The target is the CXXX repeat peptide modification system protein from Clostridium.

Target sequence: MIKLGNINEDEKREILIIYERIMGLNELSLTLDTFKITDYEKKGFQNKIDIEKEKANSKYNIWWSEKIDKYKWESCKNSNWTIDFITNEVFLIEKQ

Starting nanobody, numbered sequentially rather than by an antibody scheme: QVQLQESGGGLVQAGGSLRLSCAASGNTFSESLPGWYRQAPGKEREFVASISSIGSTYYADSVKGRFTISRDNAKNTVYLQMNSLKPEDTAVYYCAVFINNVGHGISYNGYWGQGTQVTVSS

Co-folded model of the target and the binder:
Amino acid sequence: MIKLGNINEDEKREILIIYERIMGLNELSLTLDTFKITDYEKKGFQNKIDIEKEKANSKYNIWWSEKIDKYKWESCKNSNWTIDFITNEVFLIEKQ
Amino acid sequence: QVQLQESGGGLVQAGGSLRLSCAASGNTFSESLPGWYRQAPGKEREFVASISSIGSTYYADSVKGRFTISRDNAKNTVYLQMNSLKPEDTAVYYCAVFINNVGHGISYNGYWGQGTQVTVSS
């Protein structure tokens, strides 16, 4: 695990909004079976959820791509970047 | 896991064209952000182009109007059409694929190919 640097508070706010959107959409998808609705209606709601997840995933990918390029964070053949949101530290974990 | 296989590099005269391809293995390509990066002798690796899962394209200023990125999700492949090549475009070109890993904190995965040489002669 290699510390690469930090993000600032604006960057933290940006990615948290995107992350929370993705997690909320995942939670909604998991709870569809608890609703009293037809299988047809469930499929419709799941399709809308999938569309919104694709949009949010695209924003997430772009945020990371922009920060990796902005800060010149180190990459390896198989890279895993992660953020500690308590400290705003960014780490690289090399996958074997 | 994602494995990348690049092709299409070579030697070309200035003003010519090349098309790079990068085939990805794995089951999450359609959700990924594939892209191209390059590294010229004595320089740091630089961003060239990327294409989002929803089809939005991004280019470095130095290649806008000359290079076109595209993706074919059915073939798990990303392409870089390089036109009006200049000697300054000479570099090793790397395919990279980035995939989010939401669920274990906020993290991101990146996978890189071995690179393919592009040489543009004057």

All structures here were computed, and every verdict on binding comes from a predicted interface, not a measurement.

## Variant 1: Y58F, G105Q, Y108D

The Y58F, G105Q and Y108D variant showed reduced predicted binding, with no reliable pose. In the starting binder, Y58 in CDR2 rested on target I62, G105 in CDR3 grazed target Y19, and Y108 lay against target Y60, N61, W64, I68 and W81. A charge in that largely hydrophobic patch was a plausible cause, though it was not tested alone.

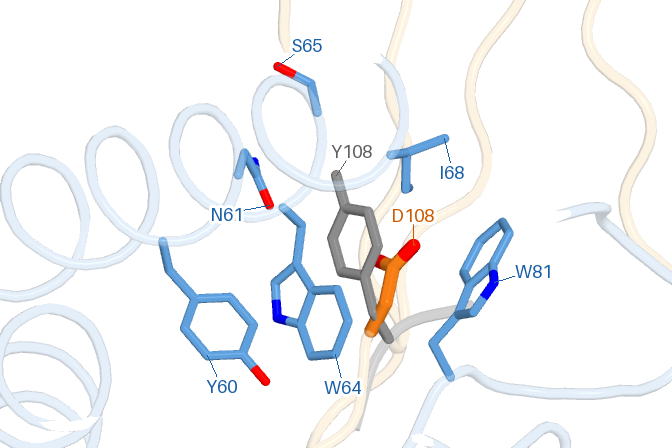
Y108D near target Y60, W64, I68 and W81, with the old side chain gray, the new one orange and target residues blue. Dashes in these pictures mark polar contacts in a single prediction; the text counts only contacts that most of the models share.

## Variant 2: N109D

For N109D, predicted binding held about steady. This CDR3 position traded a hydrogen bond to target N80 for packing against it and a salt bridge to target K95. The pose also shifted, bringing binder Y37 into contact while L33, I54 and F98 lost packing, so gains and losses may have cancelled. The starting design remained the incumbent.

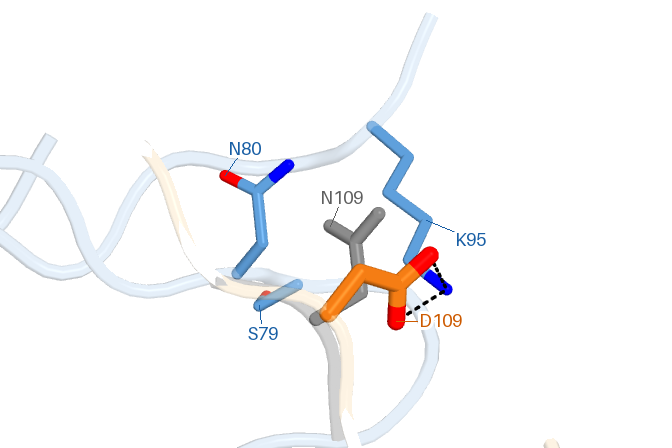
N109D beside target S79, N80 and K95.

## Variant 3: L33T, Y108G, G110L

Together, L33T, Y108G and G110L appeared highly beneficial to predicted binding, and all three were carried forward. Binder T33 in CDR1 added a hydrogen bond to target N61. G108 gave up the tyrosine's packing but kept its backbone bond to target W81, a residue that binder L110 now leaned on. Binder F98 lay against target Y60, N61, W64 and W81, suggesting that it had taken over much of the tyrosine's role.

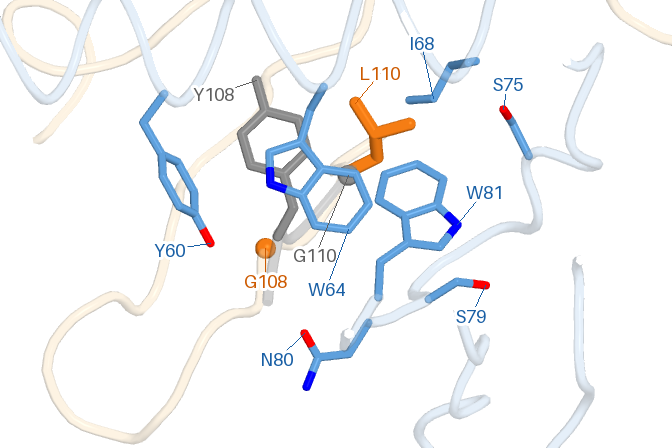
Y108G and G110L with target Y60, W64, I68, S79 and W81.

## Variant 4: F98I, I106W, S107W

By the model's reckoning, the F98I, I106W and S107W variant was a far weaker binder than the incumbent, and could not be placed with confidence. Binder I106 had nestled among target Y19, Y60, I83 and F85, with S107 against target T82. Two adjacent tryptophans may have overcrowded this stretch of CDR3, while F98I removed a well-packed ring.

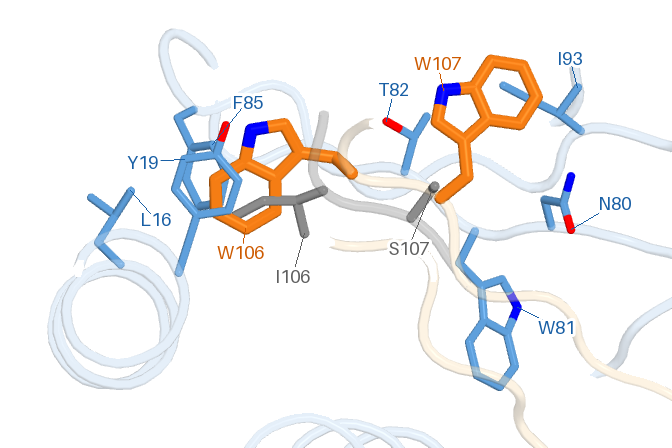
I106W and S107W with target Y19, W81, T82 and F85.

## Variant 5: T33L

The T33L variant was predicted to be a much worse binder than the incumbent, and had no dependable pose. Leucine could not supply the threonine's side-chain hydrogen bond to target N61, which may explain the loss. The starting design had docked with leucine here, however, so the cost seemed to depend on the surrounding sequence.

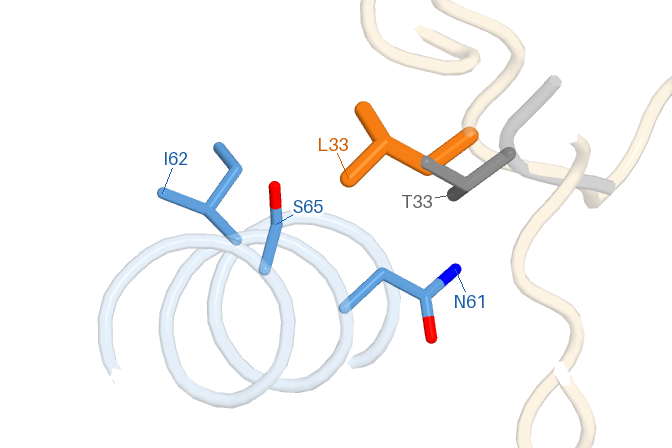
T33L beside target N61, I62 and S65.

## Variant 6: S50R, G108T, N109S

The S50R, G108T and N109S variant showed sharply reduced binding in the model. Binder R50 in CDR2 formed a salt bridge to target D69, T108 met target W64 and W81, and S109 hydrogen-bonded to target N80. Although binder F47, S52 and Y58 lost some packing, the contacts did not explain so large a drop.

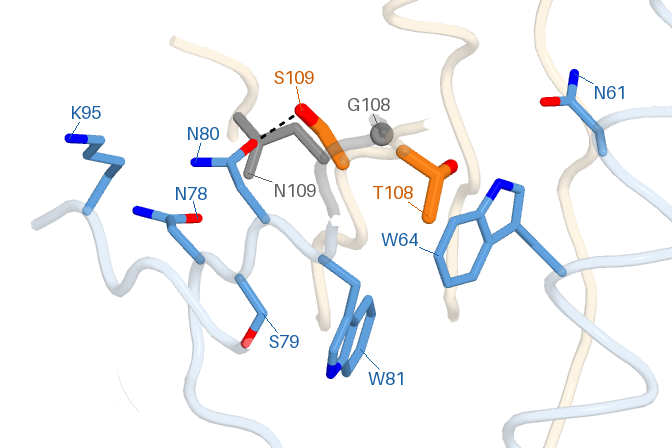
G108T and N109S with target W64, N80, W81 and K95.

## Variant 7: G108V

For G108V, predicted binding was higher, and the variant became the incumbent. Valine kept the backbone pairing with target W81 and added packing against target W64 and W81, probably because a compact hydrophobic group suited the space by those rings. Framework contacts also rearranged: binder Y37 bonded to target S65 in place of binder S50, and binder E44 reached target K72.

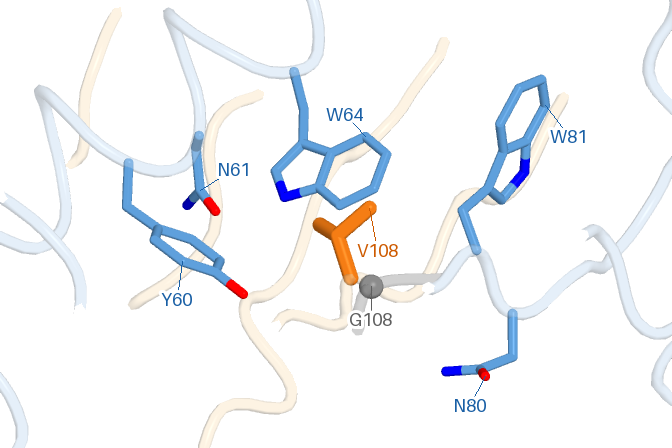
G108V with target W64, N80 and W81.

## Variant 8: Y58N, V108L, L110G

Y58N, V108L and L110G appeared very detrimental to predicted binding, leaving the pose uncertain. The swaps removed the ring that rested on target I62, enlarged the valine beside target W64, and deleted the leucine side chain against target W81. Lost packing, crowding or both could have been responsible.

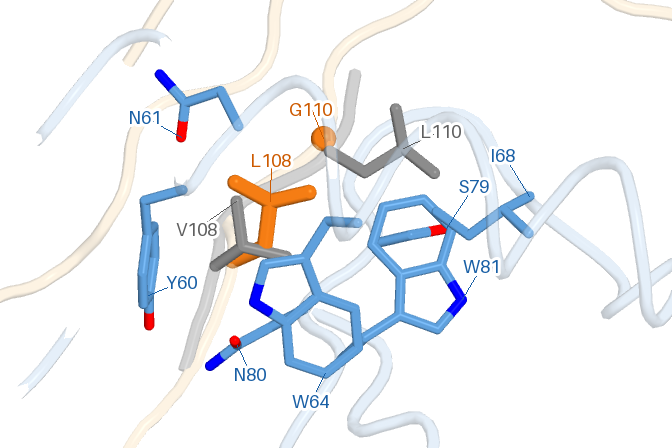
V108L and L110G with target W64, S79 and W81.

## Variant 9: Y58Q, G105H, S107W

As modelled, the Y58Q, G105H and S107W variant bound far more weakly than the incumbent, and no trustworthy pose emerged. Binder S107 had hydrogen-bonded to target Y60, N80 and W81, a close network unlikely to accommodate tryptophan. Losing the ring on target I62, or adding histidine near target Y19 and Y60, may also have mattered.

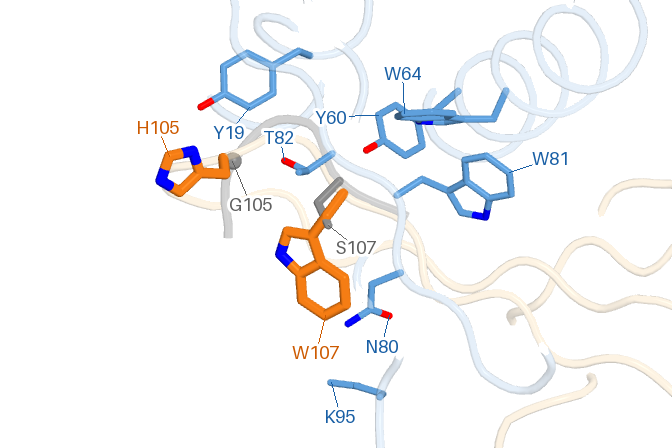
S107W and G105H with target Y19, Y60, N80, W81 and T82.

## Variant 10: T33L, S50F, F98I

The T33L, S50F and F98I variant was computed to be a much worse binder than the incumbent. Binder L33 kept the packing on target N61 and I62 but lost the hydrogen bond, while I98 fell short of target W64 and I68. F50 settled against target S65, and binder Y37 lost its bond to that serine. Any of these losses could have contributed.

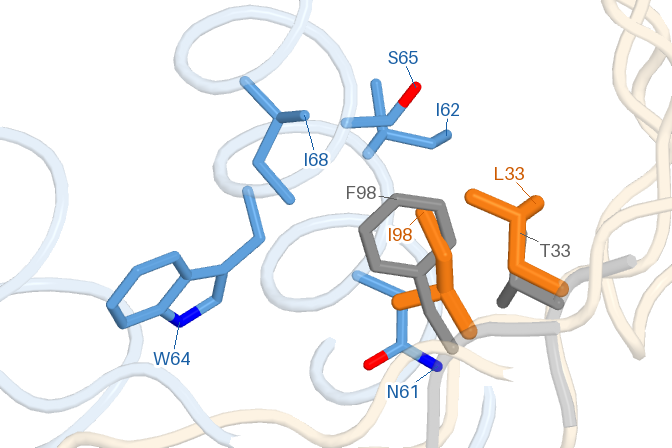
F98I and T33L with target N61, I62, W64, S65 and I68.

## Variant 11: I106V, N109R, Y111L

The I106V, N109R and Y111L variant showed reduced predicted binding. Binder N109 and Y111 had both hydrogen-bonded to target K95. Now R109 put a positive charge near that lysine, a likely source of repulsion, and L111 made no lasting contact. V106 kept its backbone bonds, losing packing on target I15 and I83 but gaining it on target W64.

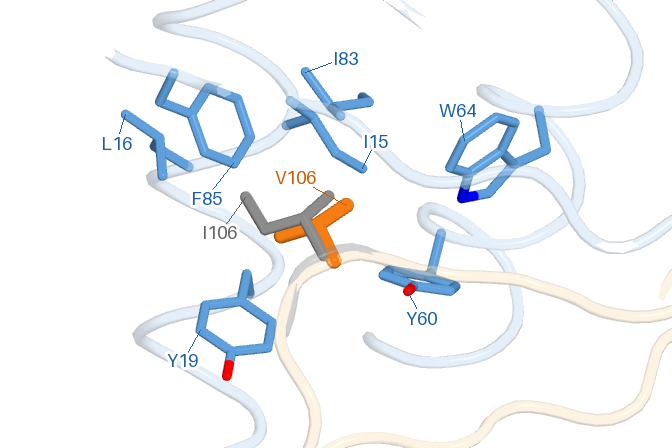
I106V among target I15, Y19, W64, I83 and F85.

## Variant 12: S32D, I106N, S107N

For S32D, I106N and S107N, modelled binding was much lower. Binder position 32 only brushed target N61, before and after. Both asparagines found hydrogen bonds, but position 106 lost its backbone-to-backbone pairing with target I83 and its packing on target I15, Y60 and I83. The new polar contacts were apparently poor substitutes.

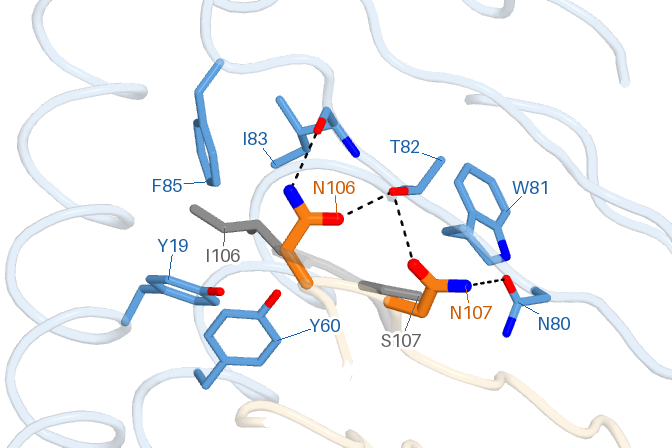
I106N and S107N with target Y19, N80, T82, I83 and F85.

## Variant 13: I54T

I54T appeared strongly detrimental to predicted binding. In CDR2, isoleucine had lain against target E54, K55 and S58, whereas threonine held no stable contact, and binder S52 also lost its hydrogen bond to target S58. Even polar residues offer carbon surfaces to pack against, and the longer, nonpolar side chain probably braced the loop on this helix.

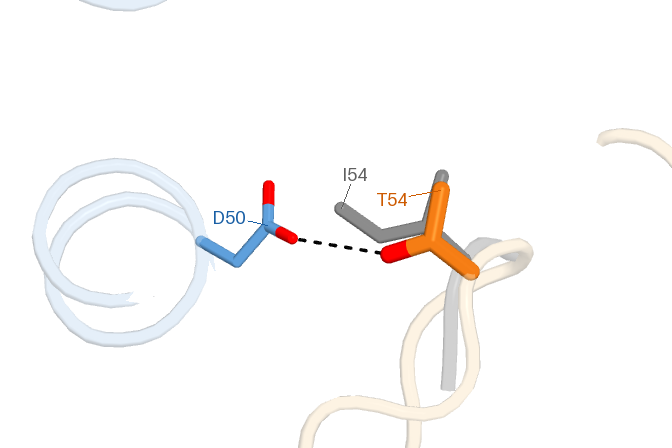
I54T near target D50, with the old binder laid onto the new pose.

## Variant 14: E31R, T33L, V102S

By the model's reckoning, the E31R, T33L and V102S variant was a stronger binder than the incumbent, and replaced it. Binder R31 in CDR1 kept the backbone bond to target N57, and L33 lost the hydrogen bond to target N61. In CDR3, S102 stayed on target Y19 and Y60 but no longer reached target I22 or M23. These contacts did not explain the gain. T33L had been very costly alone in an earlier background, so threonine's advantage was evidently conditional.

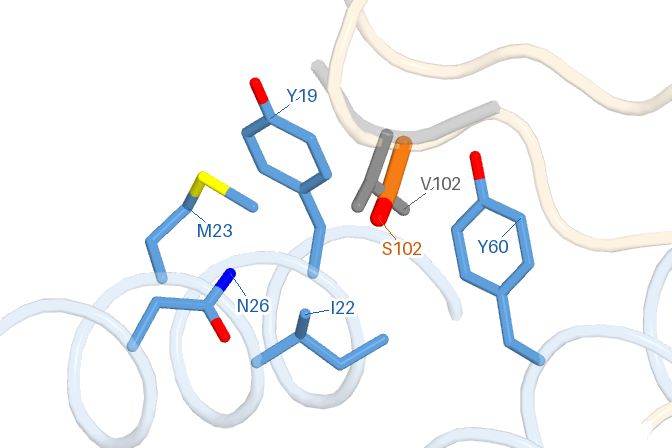
V102S with target Y19, I22, M23 and Y60.

## Variant 15: I106A

The I106A variant was predicted to be about as good a binder as the incumbent, and was not adopted. Alanine still touched target Y19 and F85 and kept the backbone pairing with target I83, although binder S107 lost hydrogen bonds to target N80 and W81. This suggested that the backbone at 106 mattered more than side-chain bulk.

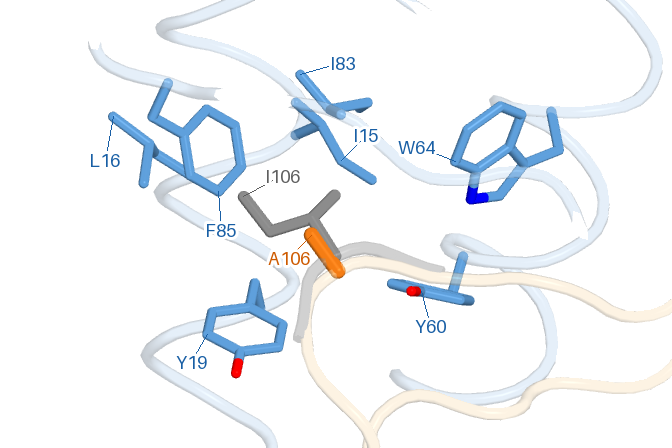
I106A among target Y19, Y60, I83 and F85.

## Variant 16: L33R, Y58F, N109I

The L33R, Y58F and N109I variant showed greatly reduced predicted binding and gave no convincing pose. Arginine brought a long, charged group to where leucine had met target N61 and I62. Isoleucine could not reproduce the asparagine's hydrogen bonds to target N80 and K95. Y58F removed only a hydroxyl, but its effect could not be separated from theirs.

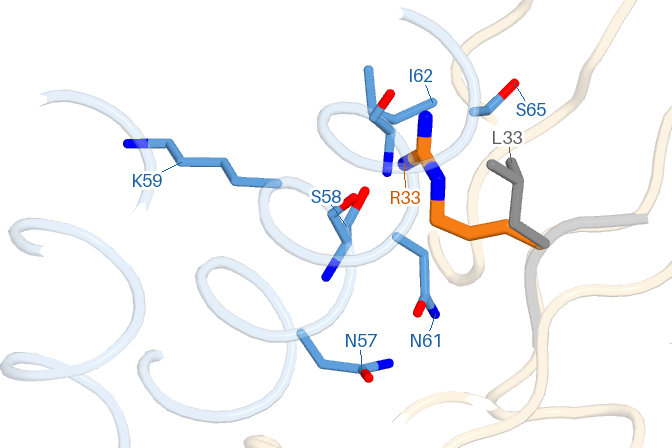
L33R near target S58, N61 and I62, with the variant laid onto the earlier design's pose.

## Variant 17: L33N, F98Y, S102T

For L33N, F98Y and S102T, computed binding was far lower, and the pose was unresolved. Binder F98 had sat against target N61, W64, S65 and I68, where an added hydroxyl may have lacked room or a partner. The other swaps put an amide by target I62 and an extra methyl by target Y19 and Y60, so the cause remained open.

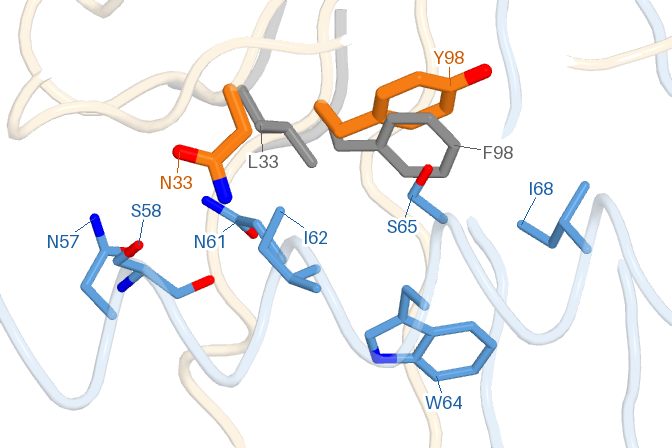
F98Y and L33N near target N61, I62, W64 and I68, with the variant laid onto the earlier design's pose.

## Variant 18: I106R

I106R appeared highly detrimental to modelled binding. Arginine kept the backbone pairing with target I83 and contact with target F85, but lost packing on target Y19 and I83. Binder S102 also came away from target Y19 and Y60. Since alanine had been tolerated, the likely problem was a long, charged side chain disturbing the loop at a hydrophobic pocket.

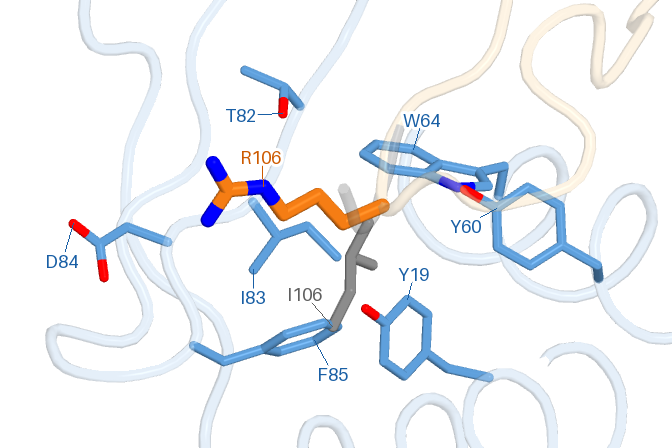
I106R with target Y19, Y60, I83 and F85.

## Variant 19: R31E, S102T, V108L

The model rated the R31E, S102T and V108L variant a far weaker binder than the incumbent and could not dock it reliably. Leucine may have overfilled the site by target W64 and W81, though it was never tried alone. The variant also reversed the charge at binder 31, whose backbone had bonded to target N57, and added bulk beside target Y19 and Y60.

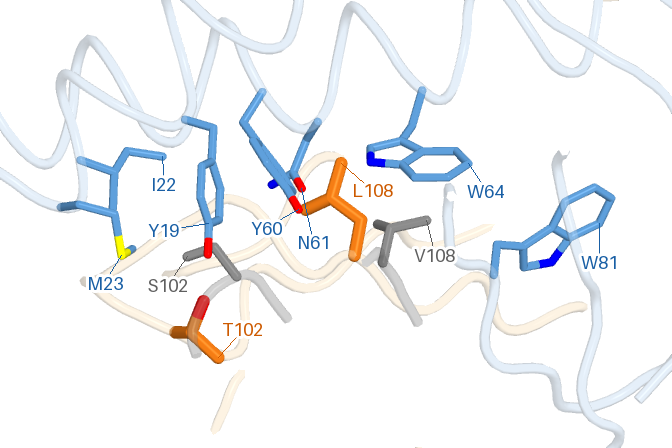
V108L and S102T near target Y19, Y60, W64 and W81, with the variant laid onto the earlier design's pose.

## The final design

Variant 14 was the best overall, with far better predicted binding than the start. It carried E31R, V102S, Y108V and G110L, position 33 having returned to leucine.

Final sequence: QVQLQESGGGLVQAGGSLRLSCAASGNTFSRSLPGWYRQAPGKEREFVASISSIGSTYYADSVKGRFTISRDNAKNTVYLQMNSLKPEDTAVYYCAVFINNSGHGISVNLYWGQGTQVTVSS

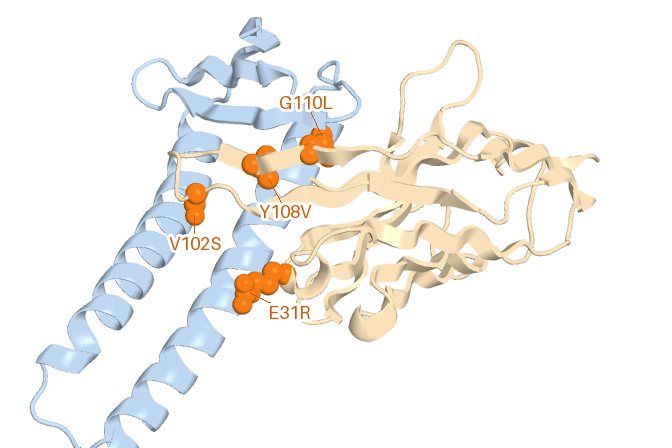
The final complex, with the target pale blue, the binder pale orange and side chains that differ from the start as orange spheres.

## What the predictions favor

The predictions favor a CDR3 whose backbone at 106, 108 and 110 pairs with target strand residues I83, W81 and S79. Binder 106 suits a nonpolar residue, with alanine about as good as isoleucine. Valine at 108, against target W64 and W81, was the only gain isolated to one swap. The support for a small polar residue at 107, leucine at 110 and phenylalanine at 98 comes from combined swaps and is less certain. Binder 109 suits asparagine or aspartate facing target K95, which binder Y111 also engages.

Outside CDR3, the model favors isoleucine at binder 54 against the target helix bearing E54 and S58, and every incumbent kept Y58 on target I62. Binder 33 can be threonine or leucine, depending on the background.

The clearest things to avoid are arginine at binder 106 and threonine at 54. Combined swaps also argue against tryptophan at 106 or 107, aspartate or leucine at 108, and a positive charge next to target K95.